Student: The target is a MarR family transcriptional regulator from Alphaproteobacteria: MTPSEQTTRAWTSLLSVGQALLGDIEAELQTHGLPKLSWYDALFEIEKAGADGIRPYELKERLLLPQYGTSRLLDRIAKAGLVTREDVIGDGRGQIIRLTPKGIETRKEMWPIYAEMLIKSVQQKLSQPELDELVRLLGKLASTNKLRSSIP

The starting binder is a nanobody: QVQLVESGGGLVQAGGSLRLSCAASGATSSLNSVTWFRQAPGKEREFVAAVALKRGFTTYLPSVKGRFTISRDNAKNTVYLQMSSLKPEDTAVYYCGGSSNYIATRPEDIQYWGQGTQVTVSS

Computed backbone of the complex, before any changes:
Amino acid sequence: MTPSEQTTRAWTSLLSVGQALLGDIEAELQTHGLPKLSWYDALFEIEKAGADGIRPYELKERLLLPQYGTSRLLDRIAKAGLVTREDVIGDGRGQIIRLTPKGIETRKEMWPIYAEMLIKSVQQKLSQPELDELVRLLGKLASTNKLRSSIP
Amino acid sequence: QVQLVESGGGLVQAGGSLRLSCAASGATSSLNSVTWFRQAPGKEREFVAAVALKRGFTTYLPSVKGRFTISRDNAKNTVYLQMSSLKPEDTAVYYCGGSSNYIATRPEDIQYWGQGTQVTVSS
């Protein structure tokens, strides 16, 4: 059995457009001297966890951008001074990750640039009914009924 | 491309001070961070301090925090490392590295390297 032509066009369109938009957002962040979007993703998920912090395995599950090297990502962010990692006594796998004040400031500085790119690249190109339909259609393709809803 | 030139190294007694400079030239608008590393004989390059050029954020190796200060002069395209309370274990070749990344703390994240400047701290 082979997929229909329409199926393969839908797949390649999703992949290529997603990668192009991600690349455009990354280039804009870089121009402003700000971290990569993968850092924004991590910083925001840690921010949502609040004062209790989050464990690395929980963070990996929540990231919008899949990270096969979550440990390496966290190491870079921590060495940049944007998060702390604290060992949990008696737990061989335990660390708790929390934002530093600079991590909070950096996440907040990134949002206006990210938001401008979303407006320019998505919102200004699609009508509200088209956006609603796109979200509905993408919801059918999701492996769960839980779609990401938290960009501030 | 970008060229980086370090200066300011030398011989100093323990407890003394030195200021290193990293002067950048060429396509410097592409740089987002400058990082100082050091390399003692027989060891790998060790992160010392970094500055985010456009945002001013700084971060330090814990063992030098409070003793070393990284700063920037964007008008001169120069980054400084002010080193105080120097110890013999600070003896190394100091390198500045440039990156398009926000902060780069690992050698593999550095795109442009200077030639290095020797710092020797005598007891």

Numbering sequentially along each chain, rather than by an antibody scheme, where do they meet?

Tutor: The structures here are computed, and every verdict on binding is a prediction from a modelled interface, not a measurement. The site covers the target's Gln30 to Lys36, where a helix runs into a loop, and a positively charged helical face from Arg72 to Ala80, with Lys102 and Glu109 alongside. The binder reaches it with Asn32 in CDR1, positions 54 to 59 in CDR2, and CDR3. Each mutation is made in the binder and compared with the baseline, the best design so far.

Student: How would you characterise Tyr102Pro, in CDR3?

Tutor: Very unfavourable: predicted binding suffers badly. Tyr102 rests against the target's Leu34 and Pro35, whereas the mutant has no reliable pose. Proline removes the aromatic ring and constrains the backbone, and either could matter.

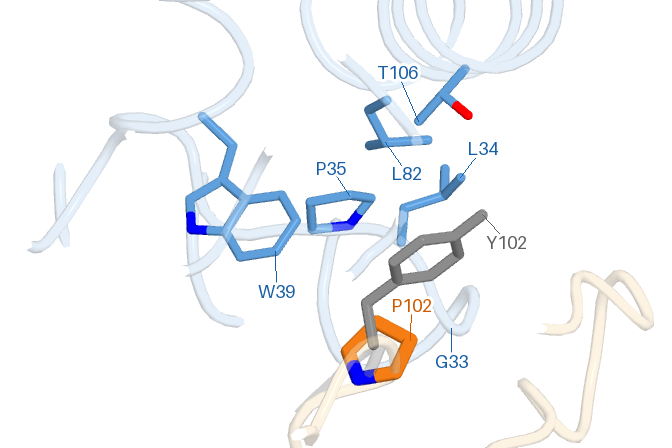
Tyr102Pro overlaid on the baseline pose near target Leu34 and Pro35, with the old side chain gray, the new one orange and target residues blue. Throughout, dashed lines are the polar contacts of just the one model drawn; a bond that most other predictions lack is treated as absent in the text.

Student: Does Ser100Leu, also in CDR3, compromise binding?

Tutor: Yes, it is predicted to. Serine only grazes the target's Gln30, and with leucine the complex cannot be placed with confidence. A bulkier, nonpolar group may suit this polar neighbour poorly.

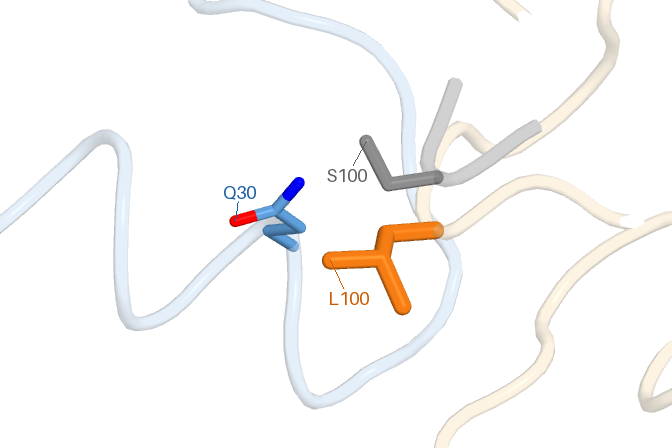
Ser100Leu beside target Gln30.

Student: What happens if we go with Tyr102Met?

Tutor: Predicted binding gets much weaker. No dependable pose replaces tyrosine's packing against target Leu34 and Pro35. Methionine is hydrophobic too, so that property alone seems insufficient.

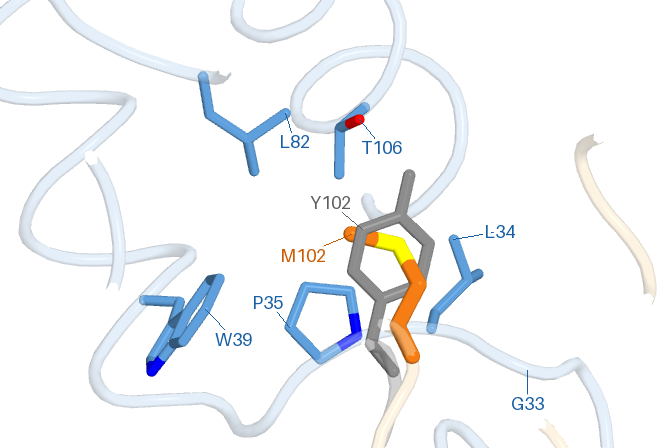
Tyr102Met near target Leu34, Pro35 and Trp39.

Student: What is the effect of Lys54Asn, in CDR2?

Tutor: Strongly unfavourable in the model. Lysine hydrogen-bonds to the backbone of target Thr31 and lies against Gly33. The mutant's placement is uncertain, but shorter, neutral asparagine may fail to reach the end of that helix.

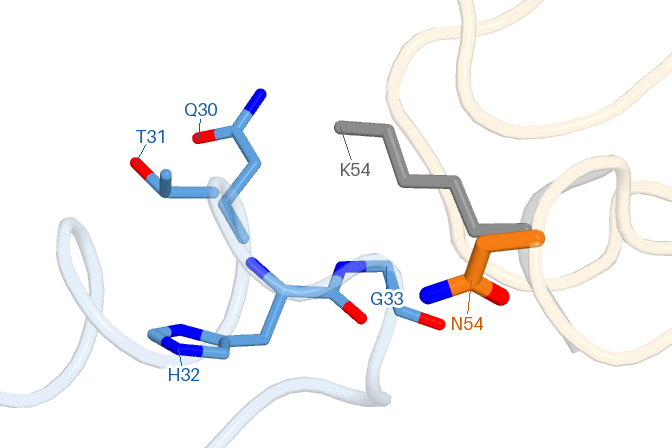
Lys54Asn overlaid on the baseline pose near target Thr31 and Gly33.

Student: Does Arg55Phe, next door, weaken binding?

Tutor: Yes, severely, by prediction. Arginine hydrogen-bonds to the backbone of target His32, leans on Leu34 and forms a salt bridge with Glu109. Phenylalanine yields no trustworthy pose, perhaps because a rigid, uncharged ring fits this partly polar spot badly.

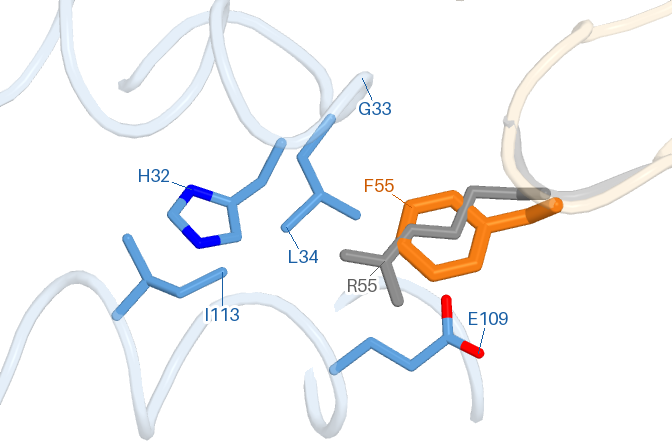
Arg55Phe overlaid on the baseline pose near target His32, Leu34 and Glu109.

Student: What happens with Asn101Asp, in CDR3?

Tutor: Predicted binding improves. Asparagine hardly contacts the target's Lys36, but aspartate forms a salt bridge with it. The two are similar in shape, so the added charge probably explains the gain. This mutant becomes the baseline.

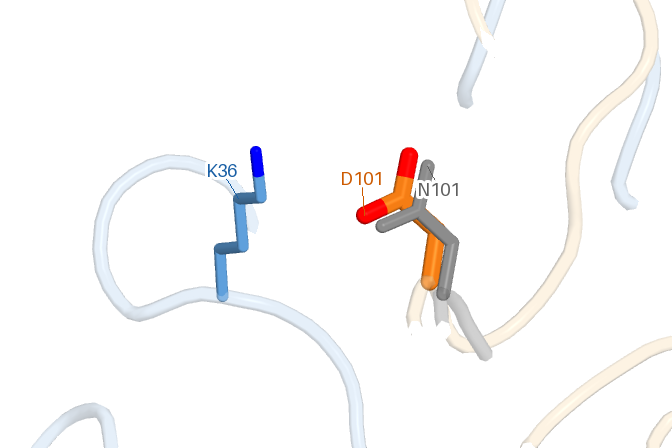
Asn101Asp beside target Lys36.

Student: How would you describe Arg106His, further along CDR3?

Tutor: Very favourable: predicted binding improves greatly. Arginine has a salt bridge with target Asp75, but sits close to the positive Arg72, Arg76 and Lys79. Histidine, mostly neutral, hydrogen-bonds to Asp75 and packs against it and Arg76, so relief from repulsion likely outweighs the lost bridge. The binder's Glu108 also gains a salt bridge to target Arg76, and its Ser100 gains hydrogen bonds to Gln30. His106 joins Asp101 in the baseline.

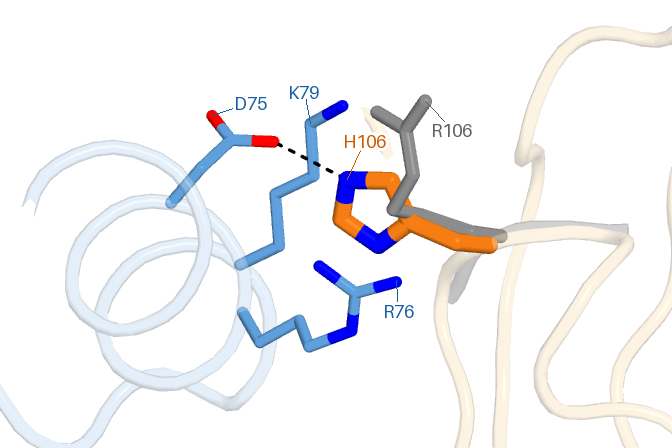
Arg106His among target Asp75, Arg76 and Lys79.

Student: Does Ser100Asn compromise that baseline?

Tutor: No, it is predicted to roughly match it. The binder's backbone still hydrogen-bonds to target Gln30, although the side-chain bond goes. Another modest polar residue seems acceptable, but with no gain, serine stays.

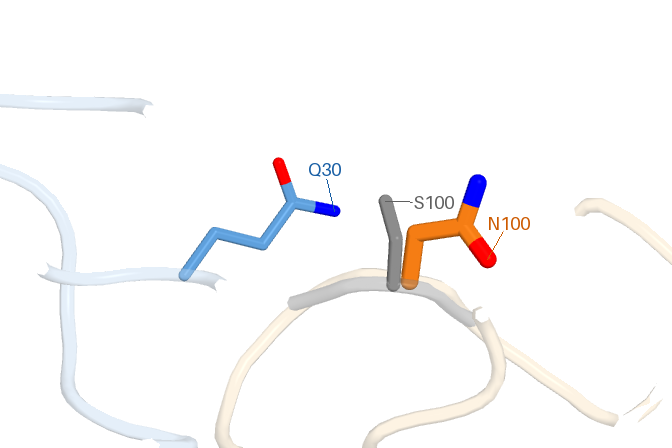
Ser100Asn next to target Gln30.

Student: What if we go with Arg55Lys?

Tutor: Predicted binding is roughly unchanged, and arginine stays. Lysine still lies against target Leu34 but loses the links to His32 and Glu109, while the binder's Ser100 loses its backbone bond to Gln30. Those bonds appear dispensable when a long, positive side chain remains.

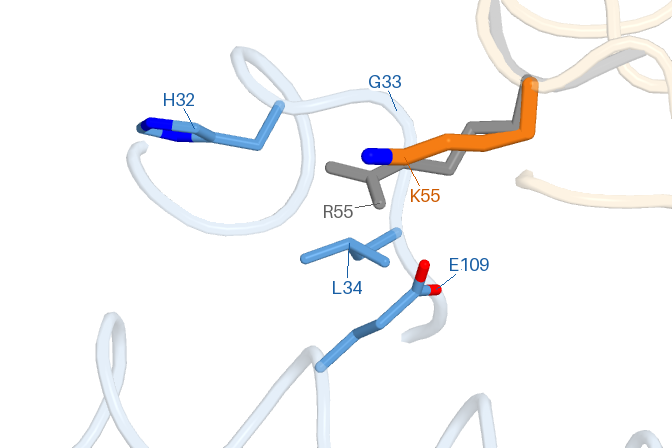
Arg55Lys near target His32, Leu34 and Glu109.

Student: How would you characterise Thr59Ala, in CDR2?

Tutor: Neutral in the model, so threonine remains. Alanine gives up the hydrogen bond to the backbone of target Lys79 but still touches Ala80, which the binder's Phe57 now packs against too. The hydroxyl seems to contribute little, or the extra packing compensates.

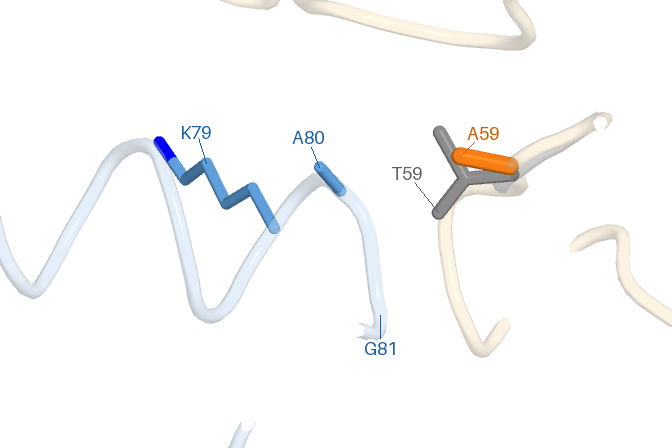
Thr59Ala beside target Lys79 and Ala80.

Student: Does Phe57Ile, also in CDR2, hurt binding?

Tutor: No, the prediction is about level. Both side chains rest on the target's Lys102, and the mutant adds packing between binder Thr59 and target Lys79, and between binder Tyr102 and target Trp39. A ring appears optional here, though the baseline is unchanged.

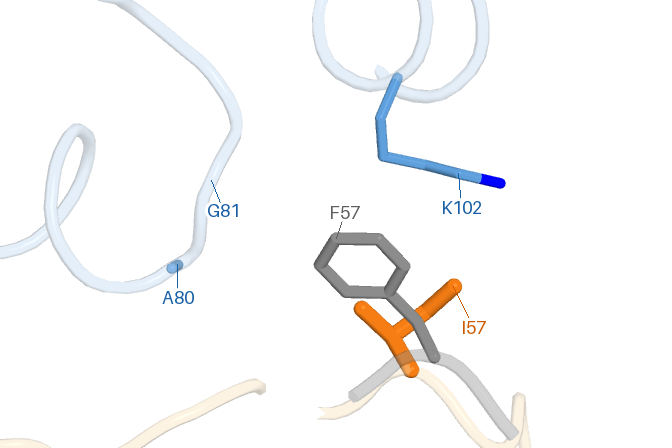
Phe57Ile near target Ala80 and Lys102.

Student: What happens with Arg55Thr?

Tutor: Binding is expected to weaken. Threonine only brushes target His32, Gly33, Leu34 and Glu109, and the binder's Ser100 loses its hydrogen bonds to Gln30, despite some new packing elsewhere. Since lysine is tolerated, threonine probably lacks the necessary reach, charge or both.

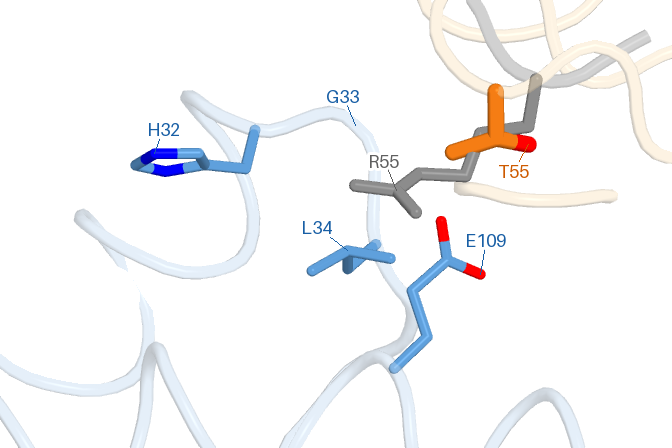
Arg55Thr near target His32, Gly33, Leu34 and Glu109.

Student: What is the effect of Tyr102Lys?

Tutor: Predicted binding suffers heavily, and no credible pose emerges. The ring against target Leu34 and Pro35 is gone, and a positive charge may be unwelcome near Lys36 and Arg76.

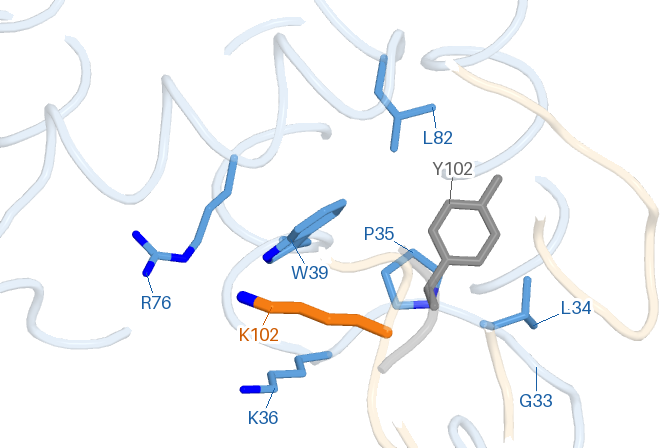
Tyr102Lys overlaid on the baseline pose near target Leu34, Pro35, Lys36 and Arg76.

Student: Does Phe57Trp compromise binding?

Tutor: No, it is a predicted improvement. Tryptophan keeps the contact with target Lys102 and adds a hydrogen bond to the backbone of Ala80. Its ring NH is a donor that phenylalanine and isoleucine lack, which plausibly explains the gain. Trp57 enters the baseline.

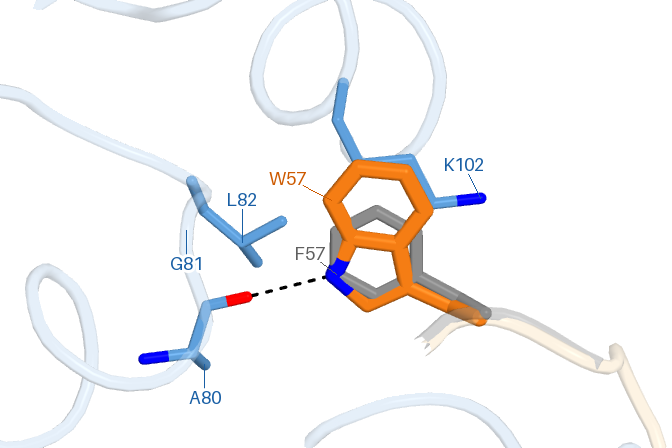
Phe57Trp near target Ala80, Gly81 and Lys102.

Student: What happens if we make Tyr102Lys on this baseline?

Tutor: Predicted binding again gets far weaker, with no reliable placement. Trp57 apparently cannot make up for losing tyrosine's packing on target Leu34 and Pro35.

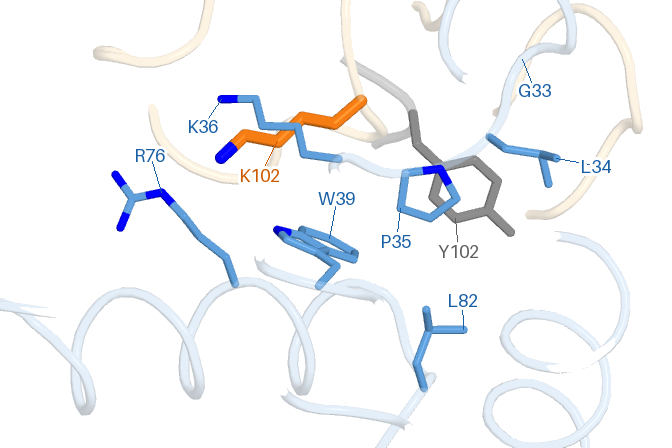
Tyr102Lys overlaid on the Trp57 baseline's pose near target Leu34, Pro35 and Lys36.

Student: How would you describe Tyr102Phe?

Tutor: Neutral: modelled binding is essentially unaltered, and tyrosine stays. Phenylalanine keeps the contacts with target Leu34 and Pro35 and also meets Trp39 and Leu82. This suggests that the hydrophobic patch needs the ring and can do without the hydroxyl.

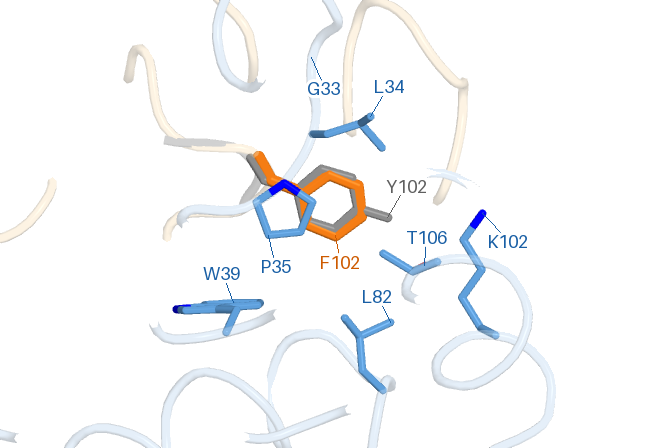
Tyr102Phe among target Leu34, Pro35, Trp39 and Leu82.

Student: Does Tyr102Ser weaken binding?

Tutor: Yes, sharply, in the prediction. Serine touches target Gly33 and Leu34 and hydrogen-bonds to the Leu34 backbone, but leaves Pro35. Other contacts shift: the binder's Asn32 loses its bond to target Gln30, and its Trp57 and Ile103 lose their hold on Ala80. The new contacts seem a poor substitute for the ring.

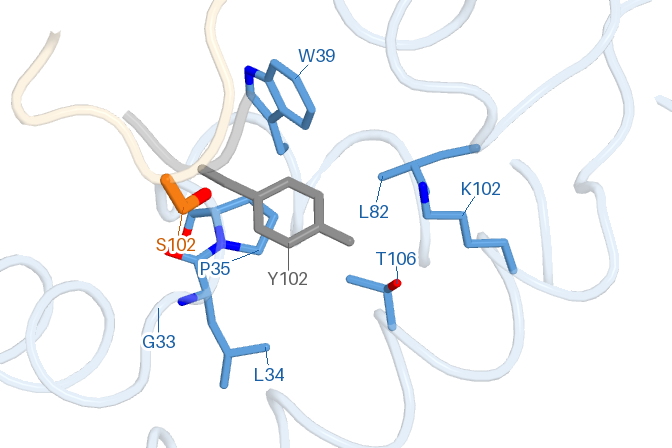
Tyr102Ser near target Gly33, Leu34 and Pro35.

Student: What happens with Asp109Trp, in CDR3?

Tutor: Predicted binding falls steeply. Aspartate's salt bridge with target Arg76 gives way to packing against Arg72 and Arg76. The binder's Asp101 picks up a bridge to Arg76, but its Glu108 loses one, and its His106 loses the Asp75 hydrogen bond and the Arg76 contact. Lost charge and added bulk probably both disturb this network.

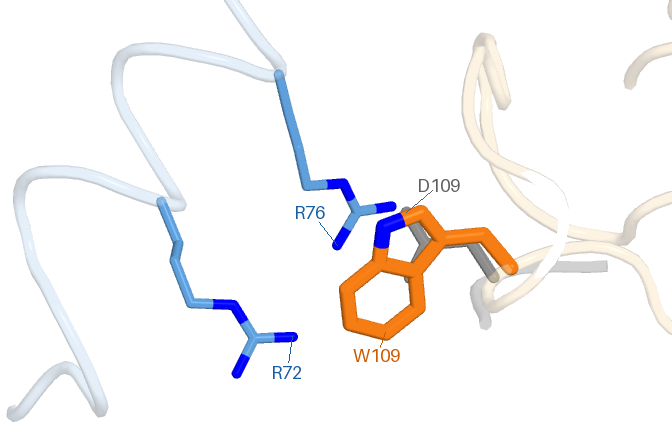
Asp109Trp beside target Arg72 and Arg76.

Student: Which design comes out best overall?

Tutor: Phe57Trp+Asn101Asp+Arg106His, which has a confidently modelled interface and is predicted to bind far better than the start. Its sequence is: QVQLVESGGGLVQAGGSLRLSCAASGATSSLNSVTWFRQAPGKEREFVAAVALKRGWTTYLPSVKGRFTISRDNAKNTVYLQMSSLKPEDTAVYYCGGSSDYIATHPEDIQYWGQGTQVTVSS

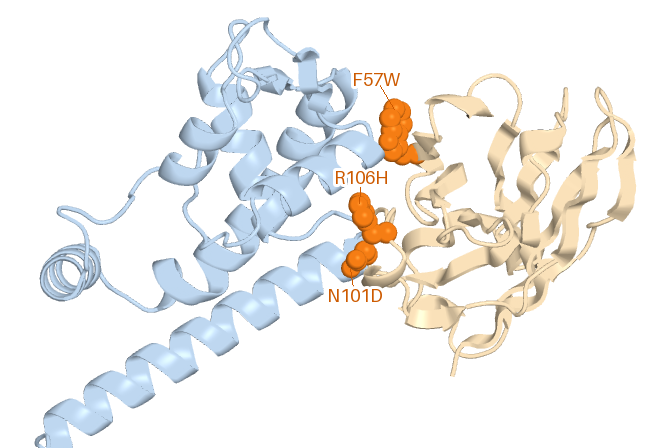
The whole final complex, with the target pale blue, the binder pale orange and the side chains that differ from the start as orange spheres.

Student: So what does this target want from a binder?

Tutor: The predictions favour an aromatic ring, tyrosine or phenylalanine, at binder position 102 against target Leu34 and Pro35. Beside it, they favour long, positive side chains at binder positions 54 and 55, reaching target Thr31 to Leu34. Tryptophan at binder position 57 suits the target's Ala80 backbone and Lys102.

Facing the target's positive residues, they favour acids: binder Asp101 for Lys36, and binder Asp109, alongside Glu108, for Arg76. At binder position 106, histidine is preferred to arginine. Position 59 tolerates alanine, and position 100 takes serine or asparagine.

In the binder, the predictions argue against losing the ring at 102, asparagine at 54, threonine or phenylalanine at 55, leucine at 100, tryptophan at 109, and placing positive charge against the target's arginine-rich helix.